# Fitting a nanobody to an acylphosphatase surface

This site on the acylphosphatase from an Elusimicrobiota bacterium mixes exposed aromatic rings with acidic and basic side chains. A binder has to cover the greasy parts without burying charges that lack a partner. The binder here is a 121-residue nanobody, and all structures and binding outcomes are computer predictions, not measurements.

Target: MGETLICVRIIVKGRVQGIGYRWFVQEIAQQENICGYVKNNIDGSVEIVAESYQKTNIDRFIQRIKTEHDYAIIKDIEVQPLPPKNYKNFKILF

Starting nanobody: QVQLVESGGRLVQTGGSLRLSCAASGDTFSLKAMGWFRQAPGKEREFVAAIRLSSGTPYYADSVAGRFTISRDNAKNTVALQMNSLKPEDTAIYYCAASLKRYLSGRSAYWGQGTQVTVSS

This is the structural model for those sequences.
Amino acid sequence: MGETLICVRIIVKGRVQGIGYRWFVQEIAQQENICGYVKNNIDGSVEIVAESYQKTNIDRFIQRIKTEHDYAIIKDIEVQPLPPKNYKNFKILF
Amino acid sequence: QVQLVESGGRLVQTGGSLRLSCAASGDTFSLKAMGWFRQAPGKEREFVAAIRLSSGTPYYADSVAGRFTISRDNAKNTVALQMNSLKPEDTAIYYCAASLKRYLSGRSAYWGQGTQVTVSS
Repeated sequence: MGETLICVRIIVKGRVQGIGYRWFVQEIAQQENICGYVKNNIDGSVEIVAESYQKTNIDRFIQRIKTEHDYAIIKDIEVQPLPPKNYKNFKILF
Repeated sequence: QVQLVESGGRLVQTGGSLRLSCAASGDTFSLKAMGWFRQAPGKEREFVAAIRLSSGTPYYADSVAGRFTISRDNAKNTVALQMNSLKPEDTAIYYCAASLKRYLSGRSAYWGQGTQVTVSS
């Protein structure tokens, strides 16, 4: 029970909107047991909050969202730590 | 192997409606998602809608949400895209896609040959 909940904000820049990317991110999050959310920002980027007790799950999640969508062109990914919020699922926000 | 055949594309007027269909054949038992992409002249292929075959949960691109409805008939291995309130910017070749994963990706998706939709002023 001493595990630490890890939460990060991920900003994905590039051609990442209008291509089913948020649905794809949600599916990868479910497979990697990530809680949090994904949304489209007005500036064209995609914002993701990813939370897990397992850092390795977060690392795999980030790698998969960078590489597995063949229509996305990812120019930059920014990852910043966040305080944990104890999300219970992974949602697409509008 | 899975084969996808689209049908239903035609010329319609702005504000009109159109229903596309996609029939899957072959080794369809393992398909988990089906859906639609489109490609307008001079533009890259873009996601339109998808449905998770196990649950029927639909997902839509923001540009078509509220106007298009995707549905499935697993007994016939088909999905349909009901397109309402059509606009000239909906003009494109519409491609059916299917996947062994719960999401659509070009690396894991099967593709049809496409059906043309043209929306006139």

Numbering runs sequentially along each chain, not by an antibody scheme. At the start, the nanobody's CDR loops surround target Trp23 and reach Glu27, while its framework meets target Arg15, Arg22 and residues 18–20. Every mutation is made in the nanobody, on the best design so far.

## 1. Arg102→Lys

In CDR3, Arg102 lies against target Glu27 and forms a salt bridge with it. For Arg102→Lys, the model expects binding to fall. It cannot place the variant reliably, and arginine stays. Keeping the positive charge is apparently not enough.

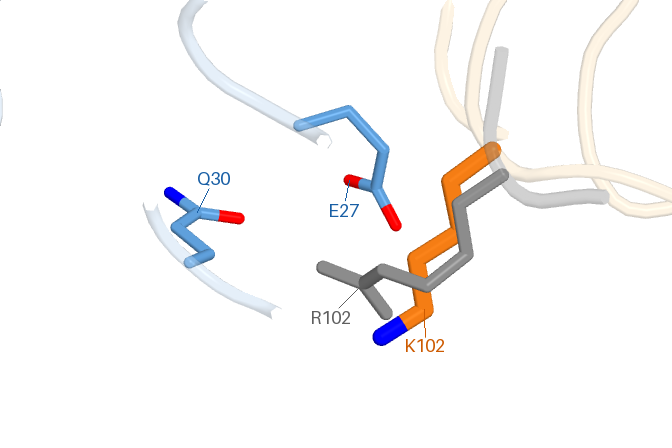
Arg102→Lys near target Glu27 and Gln30, with the old side chain gray, the new one orange and target residues blue. Dashes in these pictures mark polar contacts in a single prediction; the text goes by what most predictions agree on, which may be fewer bonds.

## 2. Ser105→Ile and Arg107→Leu

Both CDR3 residues only graze target Asp70. The variant behaves as a compromised binder in the prediction. Its placement is uncertain, and it is dropped. Greasy side chains may suit a carboxylate's surroundings poorly, though either mutation could be responsible.

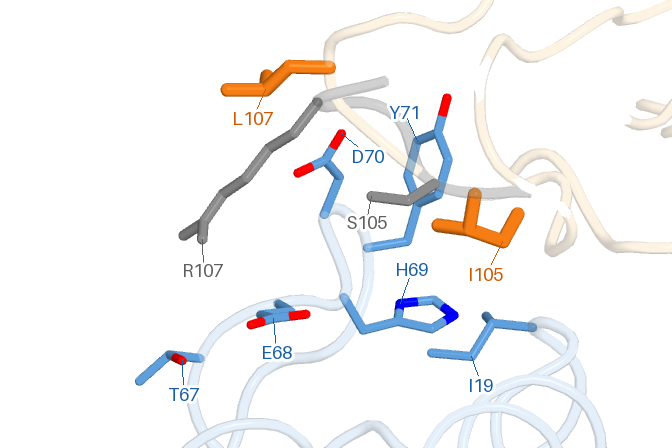
Ser105→Ile and Arg107→Leu near target His69, Asp70 and Tyr71.

## 3. Leu104→Ile

CDR3's Leu104 rests against target Trp23. Carrying Leu104→Ile, the binder forms a stronger predicted interaction than the best design so far, and the mutation is kept. Isoleucine preserves the contact, and binder Ser105 now reaches target His69. Branching closer to the backbone may settle the loop in a better position.

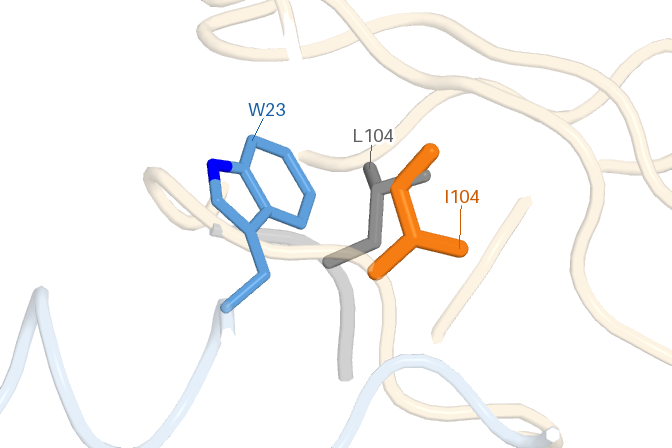
Leu104→Ile beside target Trp23.

## 4. Tyr59→Met and Tyr103→Leu

Tyr59 in CDR2 contacts target Trp23 and Ile92, while Tyr103 in CDR3 meets target Trp23, Phe24 and Glu27. Computationally, the variant binds far less favorably than the best design so far. No dependable complex emerges, and both tyrosines stay. Hydrophobic chains may be poor substitutes for flat rings, but the two effects cannot be separated.

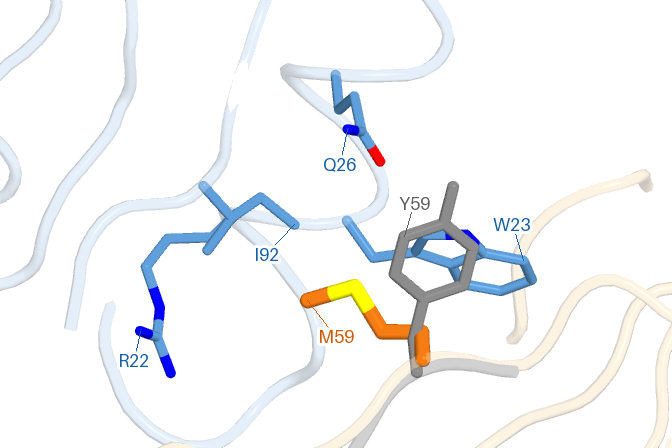
Tyr59→Met among target Arg22, Trp23, Gln26 and Ile92.

## 5. Ala33→Gly and Tyr103→Phe

Ala33 in CDR1 brushes target Trp23, and Tyr103 spans target Trp23, Phe24 and Glu27. For this pair, the model expects binding to fall sharply. With no trustworthy structure, the cause is unclear: only a methyl and a hydroxyl are removed, though glycine might also loosen CDR1. Neither mutation is kept.

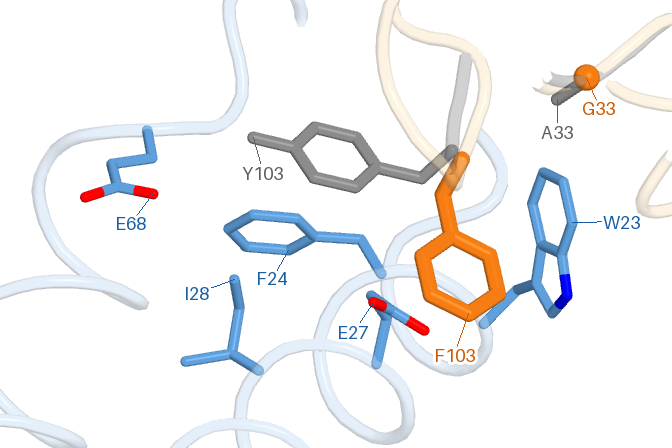
Ala33→Gly and Tyr103→Phe, overlaid on the earlier design's pose, near target Trp23, Phe24 and Glu27.

## 6. Ala50→Lys and Tyr59→Leu

Both CDR2 residues touch target Trp23, and Tyr59 also reaches target Ile92. The variant behaves as a severely compromised binder in the model. Its position is unresolved, and it is discarded. A long, charged lysine could crowd the tryptophan, the lost ring could matter, or both.

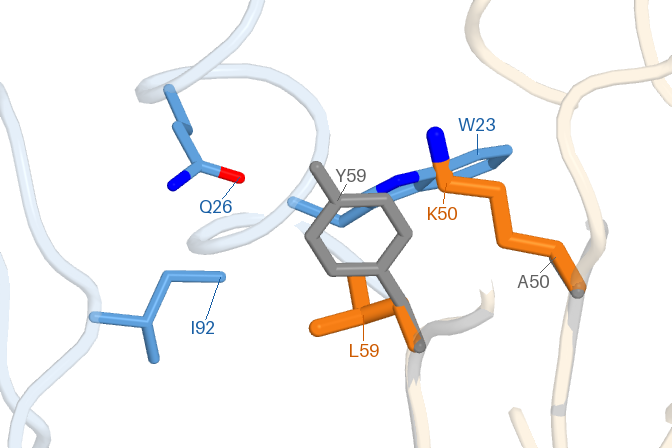
Ala50→Lys and Tyr59→Leu, overlaid on the earlier design's pose, near target Trp23, Gln26 and Ile92.

## 7. Arg52→Asn and Arg102→Gly

Both arginines form salt bridges with target Glu27, and Arg52 in CDR2 also leans on target Trp23. Carrying these mutations, the binder forms a predicted interaction that roughly matches that of the best design so far, which stays in place.

Asn52 only skims Glu27, but the Gly102 backbone hydrogen-bonds to Trp23, and binder Ala33 and Phe47 gain packing against that ring. These gains may offset the lost salt bridges. Since the bridges appear dispensable here, charge pairing alone does not explain round 1.

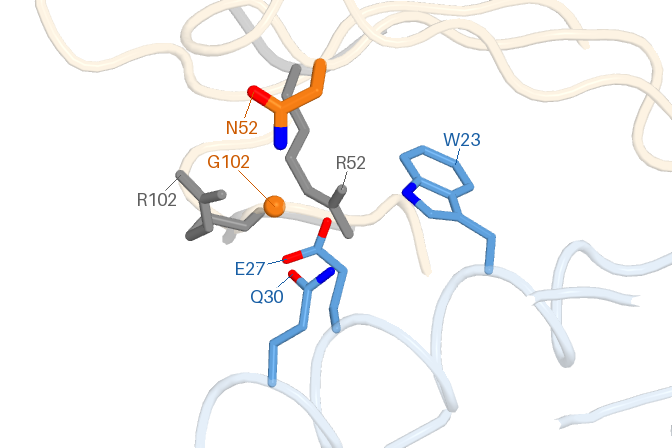
Arg52→Asn and Arg102→Gly near target Trp23, Glu27 and Gln30.

## 8. Tyr103→Lys

Tyr103 covers target Trp23 and Phe24, next to Glu27. Computationally, the lysine variant binds much less favorably than the best design so far. It finds no convincing fit and is set aside. Lysine could in principle pair with the glutamate, but the ring's broad surface seems to matter more.

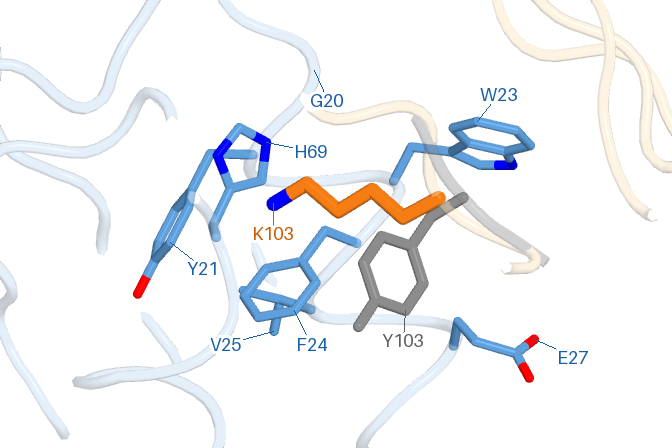
Tyr103→Lys, overlaid on the earlier design's pose, near target Trp23, Phe24, Glu27 and His69.

## 9. Tyr59→Arg

Tyr59 lies against target Trp23 and Ile92. For Tyr59→Arg, the model expects binding to drop steeply. The complex is poorly defined, and tyrosine remains. A charge probably suits this hydrophobic patch badly, especially with target Arg22 nearby.

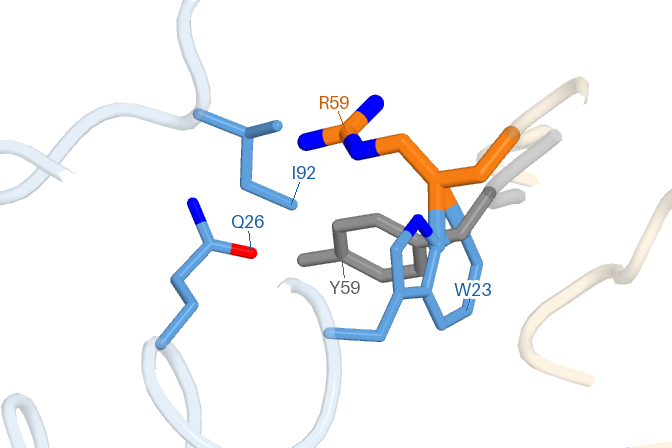
Tyr59→Arg near target Trp23, Gln26 and Ile92.

## 10. Tyr103→Ile and Ile104→Tyr

Both CDR3 residues touch target Trp23, with Tyr103 extending to target Phe24 and Glu27. In the prediction, the variant behaves as a heavily compromised binder. It cannot be placed with confidence and is dropped. Moving the ring one position along may both uncover Phe24 and crowd Trp23.

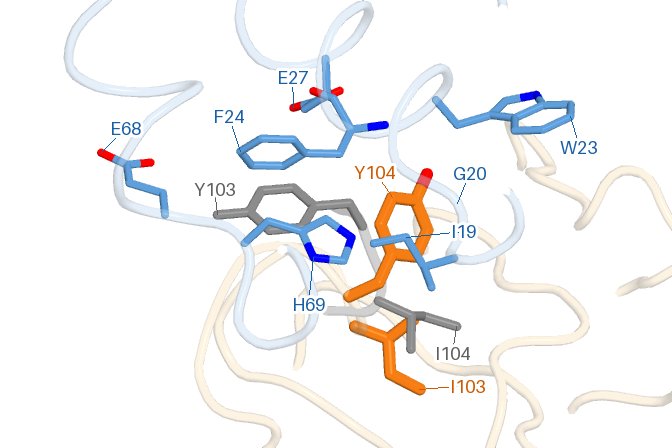
Tyr103→Ile and Ile104→Tyr near target Trp23, Phe24, Glu27 and His69.

## 11. Arg52→Phe

Arg52 touches target Trp23 and pairs with target Glu27. Carrying Arg52→Phe, the binder forms a far weaker predicted interaction than the best design so far. No reliable structure results, and arginine stays. Asparagine was tolerated alongside Gly102, so a rigid, nonpolar ring beside the glutamate may be more troublesome than the missing charge.

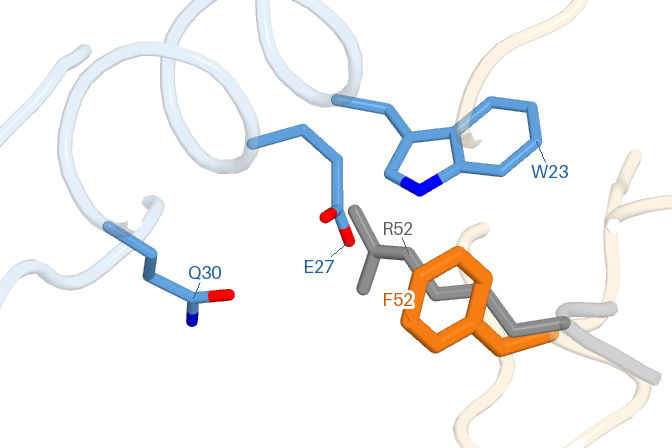
Arg52→Phe near target Trp23, Glu27 and Gln30.

## 12. Tyr103→Glu and Ser105→Met

Tyr103 contacts target Trp23, Phe24 and Glu27. Ser105 touches target His69 and shares a backbone hydrogen bond with target Asp70. Computationally, the variant binds far less favorably than the best design so far. Its geometry is uncertain, and it is discarded. Glutamate removes the ring and may repel Glu27, while methionine may be too large for its spot.

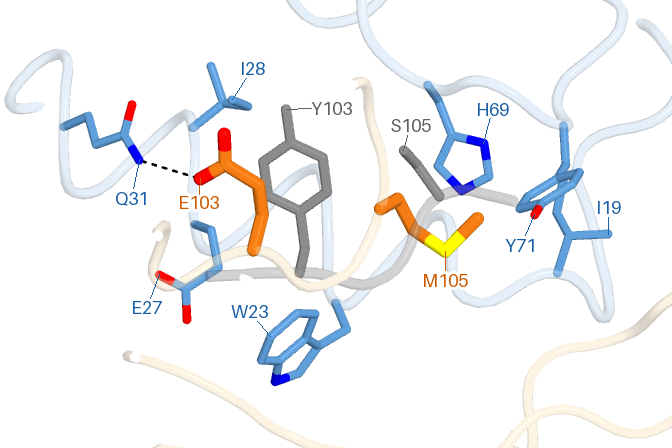
Tyr103→Glu and Ser105→Met near target Trp23, Glu27, His69 and Tyr71.

## 13. Tyr59→Phe and Arg107→Asn

Tyr59 meets target Trp23 and Ile92, while Arg107 makes only glancing contact with target Asp70. For this pair, the model expects binding to rise, and both mutations are carried forward.

Phe59 keeps the old contacts and adds target Arg22 and Phe94, while Asn107 makes a backbone hydrogen bond to Asp70. Losing the hydroxyl may let the ring nestle further into the hydrophobic patch, but neither mutation is tested alone, so the gain belongs to the pair.

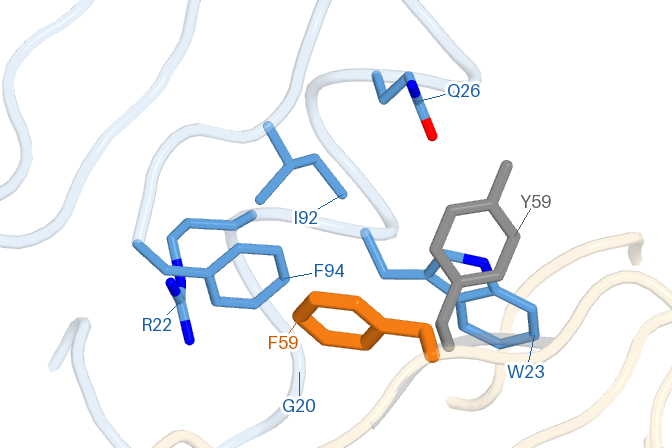
Tyr59→Phe among target Arg22, Trp23, Ile92 and Phe94.

## 14. Tyr103→Met and Ser105→His

Tyr103 still covers target Trp23, Phe24 and Glu27, and Ser105 touches target His69 and hydrogen-bonds to target Asp70. The variant behaves as a greatly compromised binder in the model. No firm placement emerges, and neither mutation is kept. Once again, ring loss at 103 is confounded with added bulk at 105.

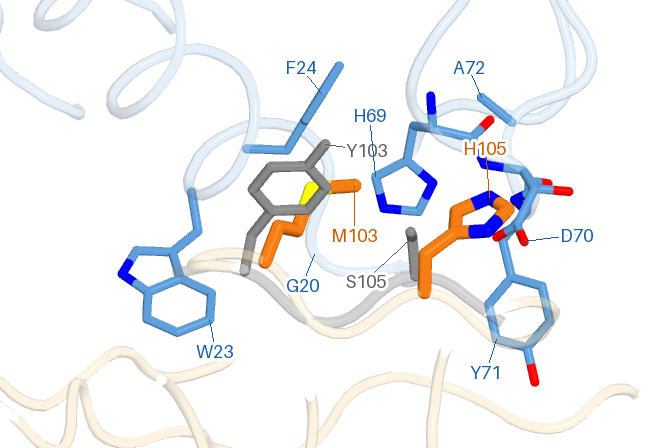
Tyr103→Met and Ser105→His, overlaid on the earlier design's pose, near target Trp23, Phe24, His69 and Asp70.

## 15. Tyr103→Phe

This mutation removes only the hydroxyl from the ring that contacts target Trp23, Phe24 and Glu27. Carrying it, the binder forms a weaker predicted interaction than the best design so far, so tyrosine stays. Phenylalanine touches the same residues, and the contacts do not explain the decline. A ring with a polar group may better suit the neighboring glutamate.

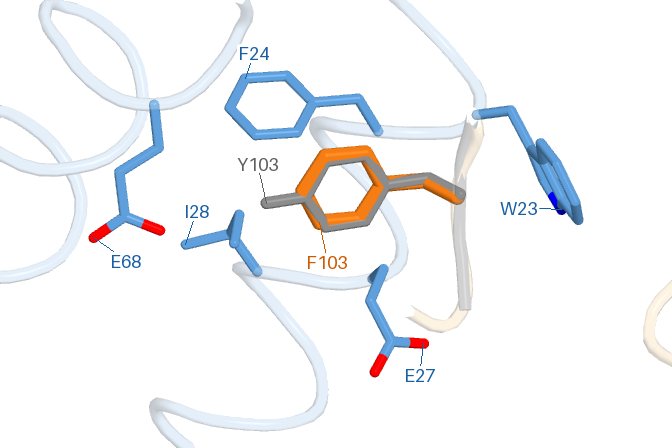
Tyr103→Phe near target Trp23, Phe24, Glu27 and Glu68.

## 16. Gly106→Pro

In CDR3, the Gly106 backbone hydrogen-bonds to target Asp70. Computationally, the proline variant binds more favorably than the best design so far and replaces it.

Pro106 gives up that bond and sits against target Tyr71. Binder Ser105 and Asn107 gain hydrogen bonds to the Asp70 backbone, and Asn107 also presses against that residue. Some packing is lost: binder Phe37 with target Tyr71, binder Glu44 with target Arg15, and binder Ser105 with target His69. Proline probably stiffens the loop in a shape that complements Asp70 and Tyr71.

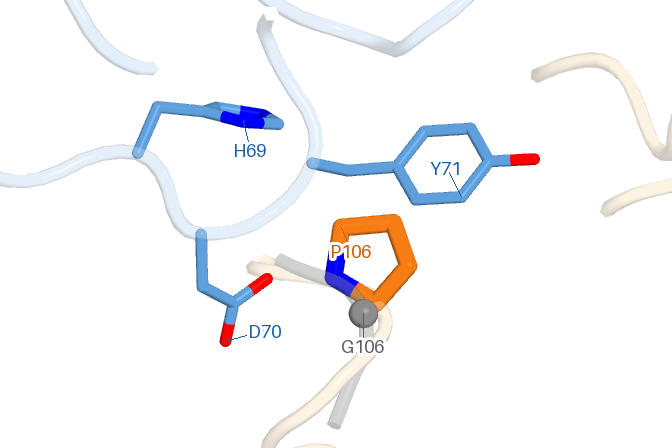
Gly106→Pro near target His69, Asp70 and Tyr71.

## 17. Tyr103→Trp

Tyr103 retains its contacts with target Trp23, Phe24 and Glu27. For Tyr103→Trp, the model expects binding to hold about level, and tyrosine is kept. The indole adds target Ile28 and Glu68 to those contacts, but binder Ser105 loses its hydrogen bond to the target Asp70 backbone. The gain and loss may cancel.

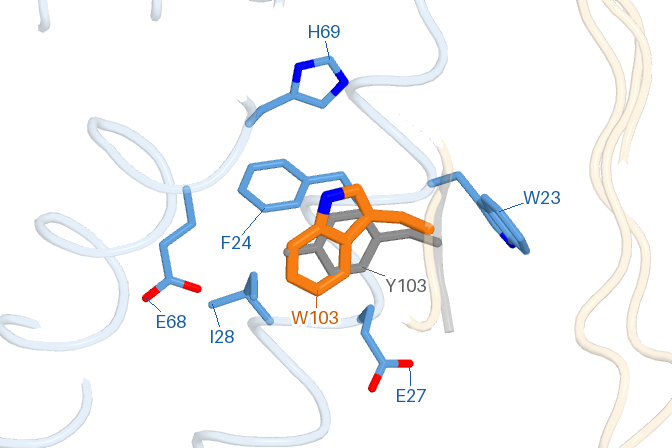
Tyr103→Trp near target Trp23, Phe24, Glu27, Ile28 and Glu68.

## What this target wants

The best design overall comes from round 16 and carries Tyr59→Phe, Leu104→Ile, Gly106→Pro and Arg107→Asn. It is predicted to bind far better than the starting nanobody, with a confidently modelled interface.

Final nanobody: QVQLVESGGRLVQTGGSLRLSCAASGDTFSLKAMGWFRQAPGKEREFVAAIRLSSGTPFYADSVAGRFTISRDNAKNTVALQMNSLKPEDTAIYYCAASLKRYISPNSAYWGQGTQVTVSS

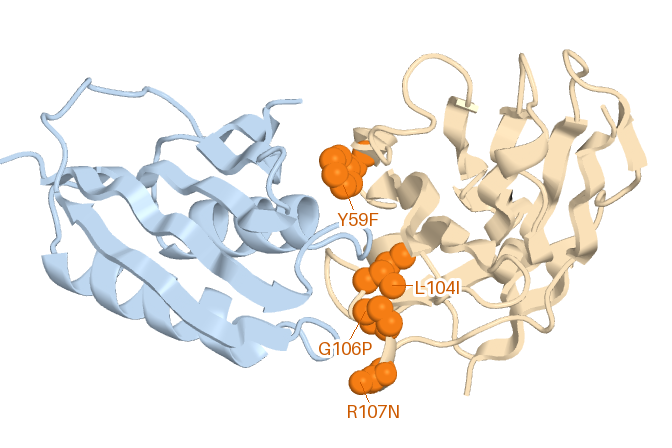
The final complex, with the target pale blue, the binder pale orange and side chains that differ from the start as orange spheres.

The predictions favor enclosing target Trp23 with small binder residues at 33 and 50 and aromatic rings at 59 and 103. Phenylalanine at 59, introduced with Asn107, reaches the target's Ile92 and Phe94. At 103, tyrosine or tryptophan does best, suggesting a need for a ring with a polar group. Every variant lacking a ring at either position fares far worse.

Further along CDR3, the model favors isoleucine over leucine at 104, proline at 106 against target Tyr71, and compact polar residues around target Asp70, where binder Ser105, Asn107 and Ser108 supply hydrogen bonds. Larger residues at 105 look risky, though they appear only in combinations.

Binder Arg52 and Arg102 pair with target Glu27. The Asn52 and Gly102 combination is a comparable predicted alternative, whereas Phe52 or Lys102 alone is best avoided. The unmutated framework completes the modelled interface: binder Glu44 and Asp62 pair with target Arg15 and Arg22, respectively, and binder Phe47 lies along target residues 18–20.